A minibinder against holo-[acyl-carrier-protein] synthase

The starting design is an 86-residue helical minibinder that lays its first helix against holo-[acyl-carrier-protein] synthase from Cyberlindnera fabianii. All structures and binding effects here are model predictions and should not be taken for experimental results.

Target sequence: MTVLGIGCDVLKISRIASLVTKHGLGSPFLTRFGHRVLHKSELPTYQQLQDSKDLDGVVRHLSGSWALKEAVYKTLDDSVQEKFRFNEWARGSTSRGRPTILSEIYQQHHPNEEFLASISHDGGILMATVVRQLKKT

Starting binder sequence: NDEEDEEVELLIALHRLSDHLPRYMRRIFGEPVEDSEEMSEEEREAALLRILRLARRNGVSNKEFNAAANSPKKMERIIDRLSRAQ

Structure prediction before any mutation:
């Protein structure tokens, strides 16, 4: 098992909460922010949470995705970092609820690599950790 | 619109750069700045705004600065340029 990179990102959840409350649910800003940060597969949940006025849900959805993707960015080689786009990377989860992260474009060019991810939060702080490693043959 | 797109890009750049701010502030302004883990959110924003204002005075647009946030090498060149301008 060969680790190629490790990345960690720490985020104050209140920072995202402040951004969301400043602009308001359903605002053009939050629509553009979502499209910039979230993969297309993450957008239906984001819109549903906004439509239902679930402020905490919107904040958690954005916070988790943002921190996870920043952690991915930190695992990548310099040349890939220069072309990094948040919304190209899809956050998902396993059947047990553990986070997953993948870019179809990245995988096409790096088929021997995989990403392991973990997210935790406590005391208003969210931390995402990502390991980029070679797949087992 | 373009203004909202720029705001989103600046927020991403600010988040990405926040861990480097004490080093940047020292290099550009010579000021003692707390470690990034000790900076308040208000202090982070103030530091970044000060850097952005200096960048604009030295011909670095917000668009150019935001592009450099994705490229550590480009960002280092910008910071070096601002440091020498001081």
């Amino acid at each position: 098992m060969t680790v190629l990179g490790i990345g960690c990102d720490v985020l104050k959840i209140s920072r995202i909460a402040s951004l969301v409350t400043k602009h308001g649910l359903g605002s053009p800003f939050l629509t553009r922010f979502g499209h910039r940060v979230l993969h297309k597969s993450e957008l239906p949940t984001y819109q549903q949470l906004q439509d239902s006025k679930d402020l905490d849900g919107v904040v958690r959805h954005l916070s988790g995705s943002w921190a996870l993707k920043e952690a991915v960015y930190k695992t990548l080689d310099d040349s890939v970092q220069e072309k990094f786009r948040f919304n190209e990377w899809a956050r998902g989860s396993t059947s047990r609820g553990r986070p997953t992260i993948l870019s179809e474009i990245y995988q096409q060019h790096h088929p021997n690599e995989e990403f392991l991810a973990s997210i935790s939060h406590d005391g208003g702080i969210l931390m995402a950790t990502v390991v980029r490693q070679l797949k087992k043959t | 619109n373009d203004e909202e797109d720029e705001e989103v890009e600046l927020l991403i750049a600010l988040h990405r750069l926040s861990d480097h701010l004490p080093r940047y502030m020292r290099r550009i302004f010579g000021e003692p700045v707390e470690d990034s883990e000790e900076m308040s959110e208000e202090e982070r924003e103030a530091a970044l705004l000060r850097i952005l204002r200096l960048a604009r005075r030295n011909g670095v647009s917000n668009k150019e600065f935001n592009a450099a946030a994705n490229s550590p090498k480009k960002m280092e060149r910008i910071i070096d340029r601002l440091s020498r301008a001081q």

Along that helix, the binder's E4, D5 and E9 form salt bridges with the target's R32 and R36, while E7, V8, L11 and I12 lie across a largely hydrophobic surface that includes the target's L19, F29, F33, W66 and F86. The binder's H15 and R16 both reach the target's E70. Beyond this helix, the binder's E41 pairs with the target's R15, and its N70 and S71 rest against the target's E82. Each step changes binder residues in the running best, initially this design.

For the V8M and K73L variant, the interface is predicted to bind about the same. M8, in the first helix, keeps valine's contacts with the target's F29, F33 and R36 and adds R32. In the fourth helix, K73 only grazes the target's D78, and leucine finds no lasting partner. The longer methionine seems to fit without clear benefit, and the starting design stays.

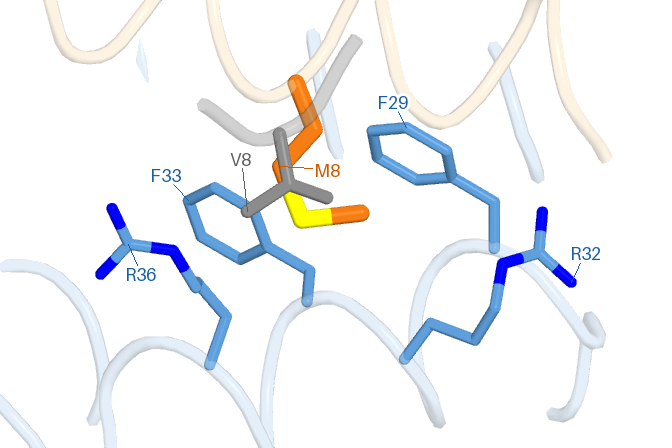
V8M beside the target's F29, R32, F33 and R36, with the old side chain gray, the new one orange and target residues blue. Throughout, dashed lines are the polar contacts of just the one model drawn; the text goes by what most predictions agree on, which may be fewer bonds.

Variant E4R and R16E shows a predicted loss in affinity and is dropped. It has no reliable pose, so its contacts are unknown. Before the changes, E4 pairs with the target's R32 and R16 with the target's E70. Reversing both charges would put like against like, a plausible cause, though the blame cannot be divided.

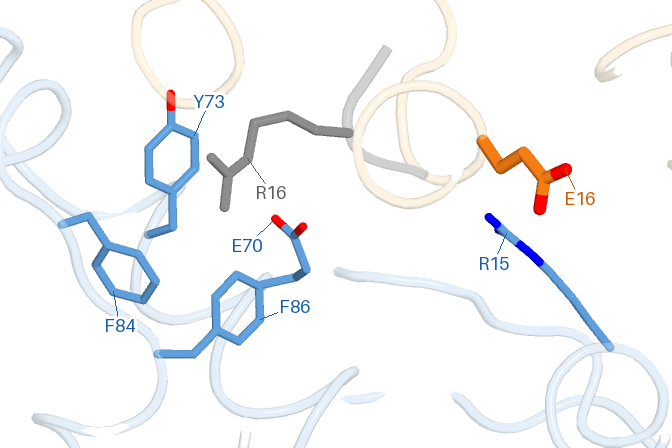
R16E, with the variant overlaid on the earlier pose, near the target's E70, Y73 and F86.

The modeled outcome of E4I and E9D is a gain in binding. I4 gives up the salt bridge to the target's R32 but lies against P28, F29 and R32, while the shorter D9 still pairs with the target's R36. Covering a proline and an aromatic ring may be worth more than an exposed charge pair, though neither change is tested alone. Both enter the running best.

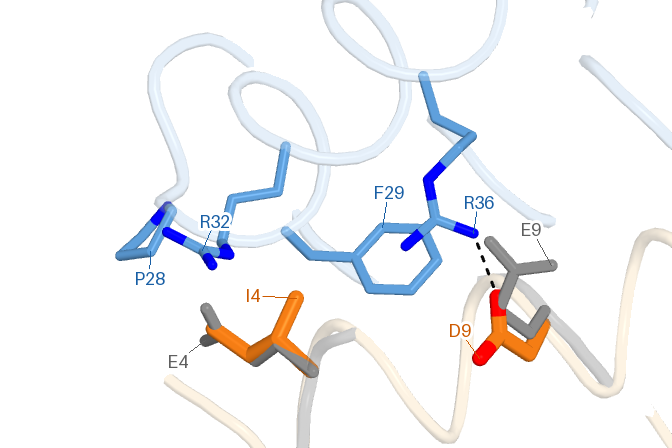
E4I and E9D with the target's P28, F29, R32 and R36.

As for L11A and H15L, the binder is expected to bind about as well as before. A11 keeps the target's L19 but loses F29. L15 gives up histidine's hydrogen bond to the target's D9 and its contact with E70, and settles against the target's I16, F33 and W66. New hydrophobic packing may offset those losses. Neither change is kept.

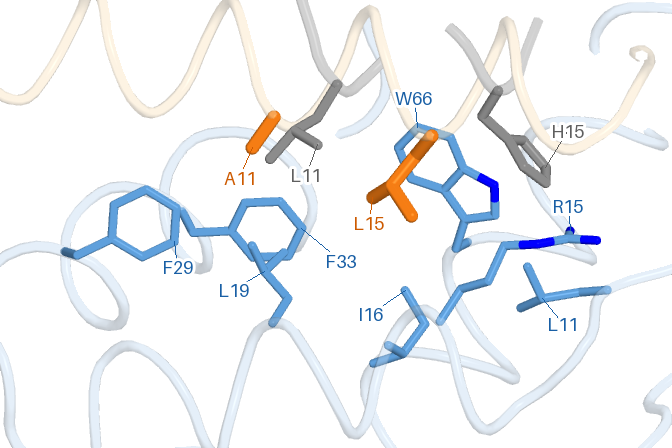
H15L and L11A among the target's L11, I16, L19, F29, F33 and W66.

Modeled next are I4D and D5W, which appear to impair binding and are discarded. Neither new side chain holds a stable contact, so I4's packing against the target's P28, F29 and R32 disappears, along with D5's salt bridges to R32 and R36. The start of the helix has probably lost both its hydrophobic and its electrostatic grip.

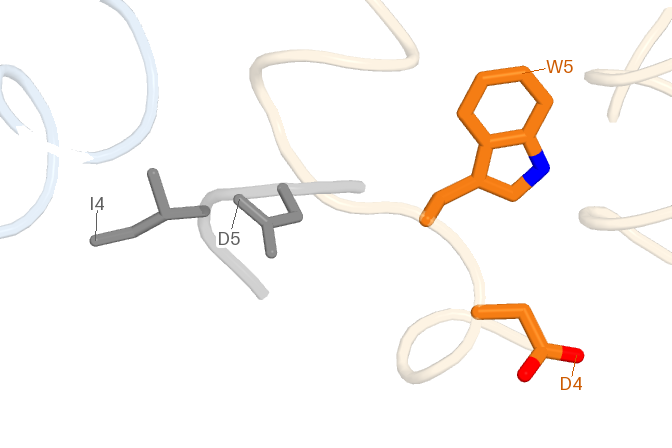
I4D and D5W, with the old binder overlaid on the new pose and no target residue near enough to draw.

For the V8Y and A69I variant, the interface is predicted to bind worse, and the running best stands. Y8 keeps the target's F33 and R36 but trades F29 for W66. Nearby, the binder's D5 loses its salt bridge to R32 and its D9 the one to R36, suggesting that the bulky ring displaces the helix. Position 69, in the third helix, only brushes the target's Y73 with either side chain.

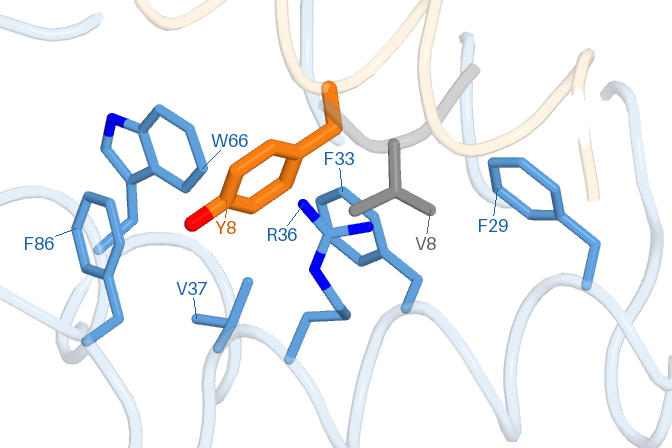
V8Y among the target's F29, F33, R36 and W66.

Variant V8I and A67R gives a computed gain in affinity and becomes the running best. I8 retains the target's F29, F33 and R36 and adds R32, while position 67 in the third helix stays out of steady contact. Methionine reaches the same residues with no clear gain, so any benefit from I8 may lie in its more rigid, branched shape. A67R could also contribute.

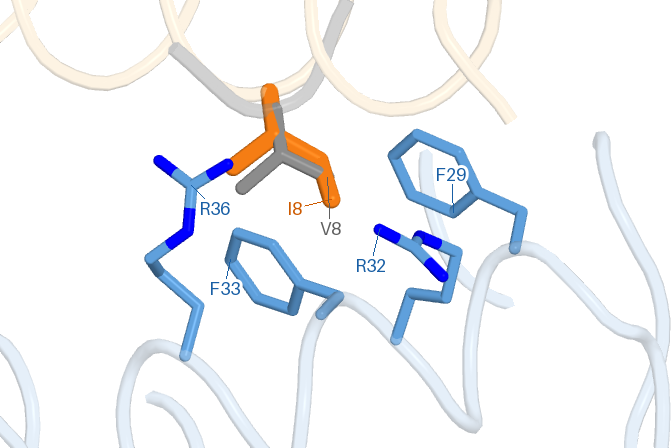
V8I against the target's F29, R32, F33 and R36.

The predicted outcome of I12L and E41D is a gain in binding, and both are carried forward. L12 sits against the target's W66 and F86, as isoleucine does. In the second helix, D41 keeps the salt bridge to the target's R15 and adds one to K12. The cause could be that added pairing, a better fit of leucine against the rings, or both.

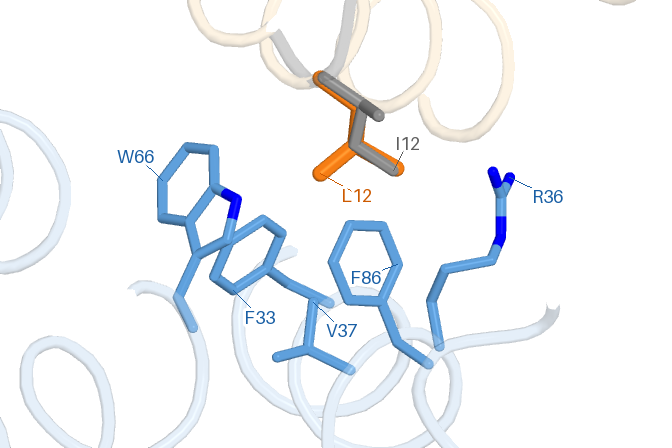
I12L beside the target's F33, R36, W66 and F86.

As for L11I and E37S, the binder ends up with much the same predicted affinity. In the running best, L11 touches the target's L19, and isoleucine extends this to F29 and W66. Loop position 37 has no lasting partner either way. The wider contact brings no evident reward, and the pair is left behind.

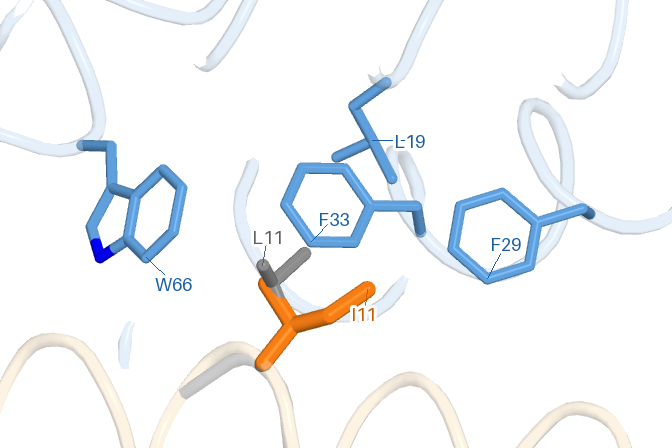
L11I with the target's L19, F29, F33 and W66.

The next step models L11I with R26L, and binding appears unaffected. I11 again reaches the target's L19, F29 and W66, while position 26, farther along the first helix, stays clear of the target. Similar results with different companion changes suggest that isoleucine and leucine serve about equally at 11. The running best stays.

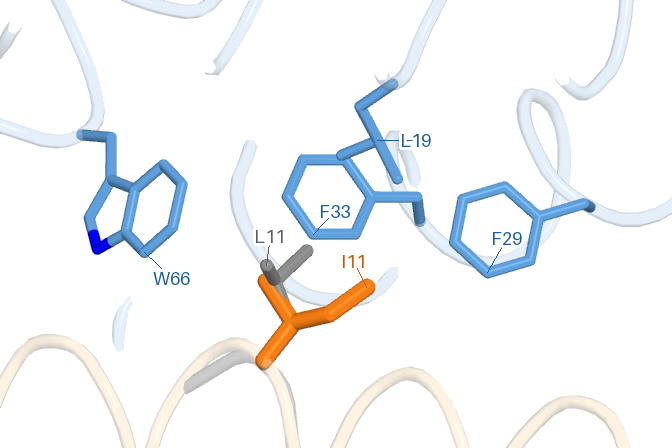
L11I, here from the R26L variant, near the target's L19, F29, F33 and W66.

For the E7L and R16M variant, the interface is predicted to bind far worse. L7 still touches the target's F29 but cannot make glutamate's salt bridge to K22 or hydrogen bond to H23. M16 keeps the target's Y73 and gains F86, but loses the salt bridge to E70. Hydrophobic contact seems a poor substitute for these polar partnerships, although the two losses cannot be weighed separately. Both changes are set aside.

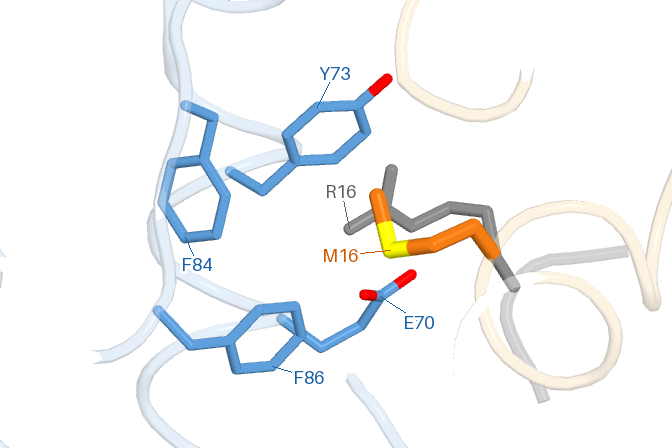
R16M near the target's E70, Y73, F84 and F86.

Variant L11T and I28V shows no real change in computed affinity and is not adopted. T11 keeps the target's L19 and adds F33 and W66, while position 28 in the first helix makes no stable contact before or after. With alanine, isoleucine and threonine all accommodated, position 11 looks permissive.

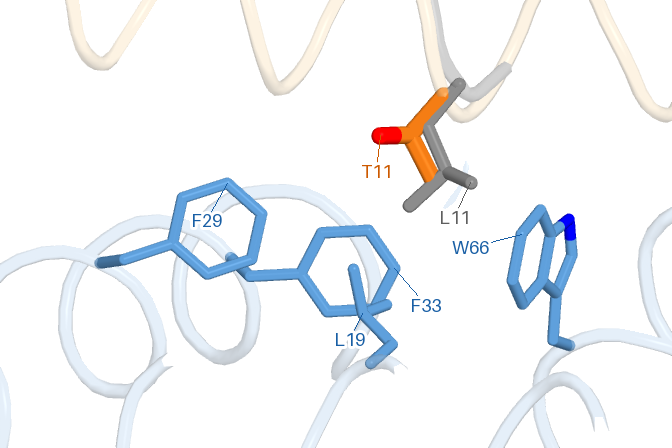
L11T beside the target's L19, F29, F33 and W66.

The modeled outcome of R16V and N70I is a large loss of binding, so the running best holds. V16, like methionine, touches the target's Y73 and F86 but not E70. In the third helix, I70 loses asparagine's hydrogen bonds to the target's Y73 and F84 and its packing against E82. Every variant replacing R16 has fared worse, which points to its salt bridge, though each also carries another change.

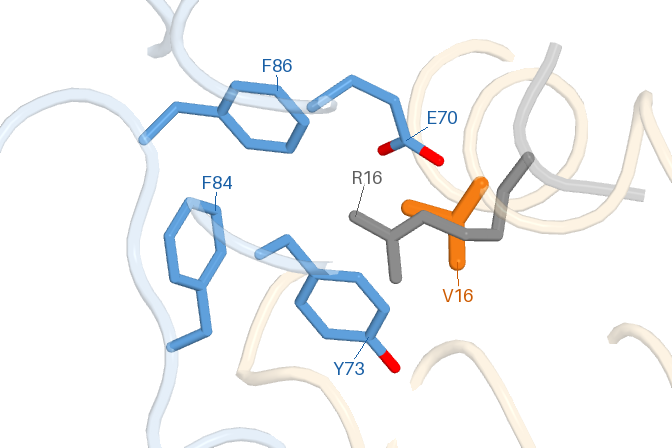
R16V with the target's E70, Y73, F84 and F86.

As for L12Q and N70Q, the binder is predicted to bind worse, and neither is kept. Q12 abandons the target's W66 and F86 for a hydrogen bond to R36. Q70 keeps the hydrogen bonds to the target's Y73 and F84, and bonds to the backbone of E82 instead of packing against that residue. Since position 70 stays engaged, the lost hydrophobic contact at 12 is the likelier cause.

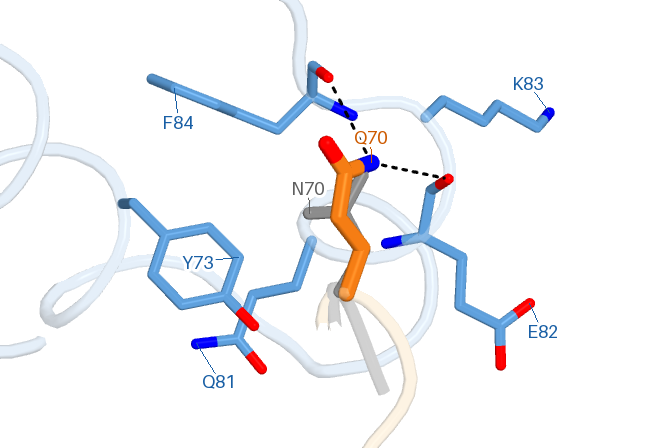
N70Q beside the target's Y73, E82 and F84.

Modeled in this step are D2Q and D5E, which appear to leave binding unchanged. E5 bridges to the target's R32 and R36 just as aspartate does, and position 2, at the tip of the helix, has no steady partner. The negative charge at 5 seems to matter more than its reach. The running best remains.

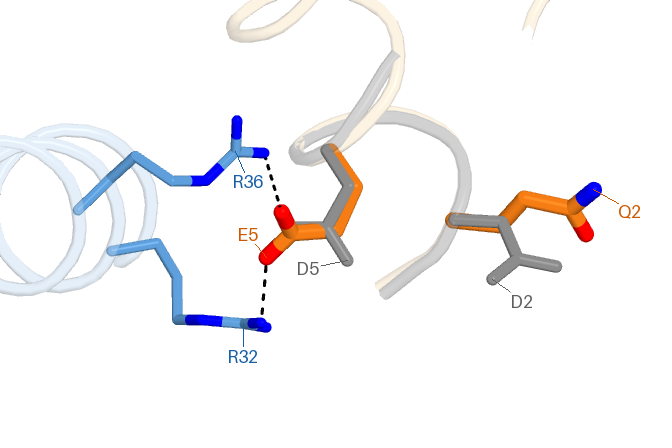
D5E and D2Q, shown with the target's R32 and R36.

For the Y24F and N66F variant, the interface is predicted to bind better, and both changes are kept. Neither position, in the first and third helices respectively, holds a steady target contact before or after. The binder's K73 gains a salt bridge to the target's D78, but that also appears in the much poorer E7L and R16M variant, so the contacts do not really explain the result.

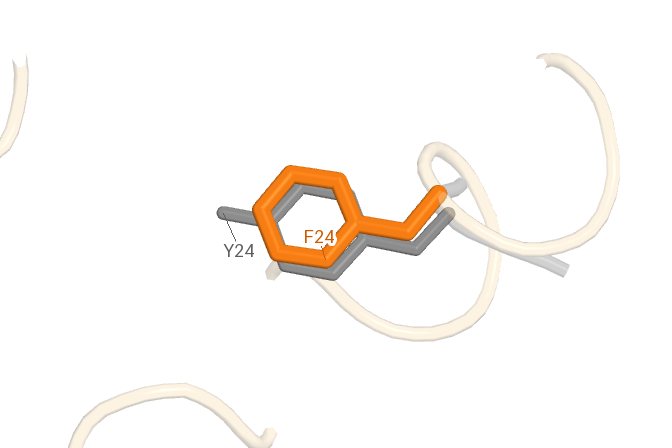
Y24F, with no target residue near enough to draw.

This is the best design overall, carrying E4I, V8I, E9D, I12L, Y24F, E41D, N66F and A67R. It has a confidently modeled interface and is predicted to bind far better than the start.

Final binder sequence: NDEIDEEIDLLLALHRLSDHLPRFMRRIFGEPVEDSEEMSDEEREAALLRILRLARRNGVSNKEFFRAANSPKKMERIIDRLSRAQ

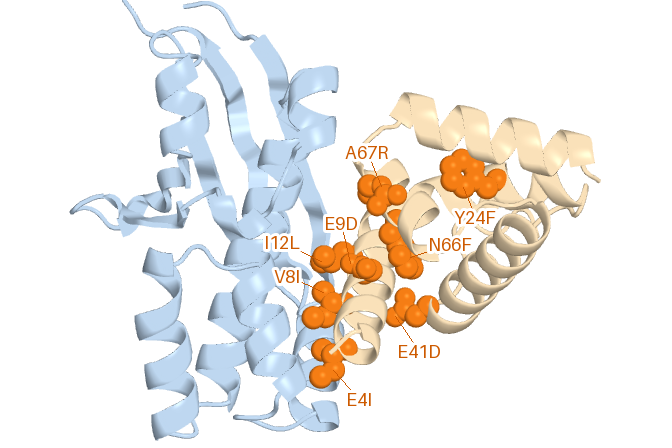
The whole final complex, with the target pale blue, the binder pale orange and side chains that differ from the start as orange spheres.

Because the changes come in pairs, what this target wants is an inference. The predictions favor a first helix with aliphatic side chains at 4, 8 and 12: isoleucine at 4 against the target's P28 and F29, isoleucine at 8 against F29 and F33, and leucine at 12 against W66 and F86. Around these they favor matched charges, with acids at binder positions 5 and 9 for the target's R32 and R36, glutamate at 7 for K22 and H23, and above all arginine at 16 for E70. Beyond that helix, the favored design has aspartate at 41 for the target's R15 and asparagine at 70 for hydrogen bonds to Y73 and F84. Position 11 tolerates several small or medium side chains, and 15 appears to accept histidine or leucine. The predictions argue against arginine or aspartate at 4, bulky rings at 5 or 8, glutamine at 12, and swapping the polar side chains at 7, 16 or 70 for hydrophobic ones.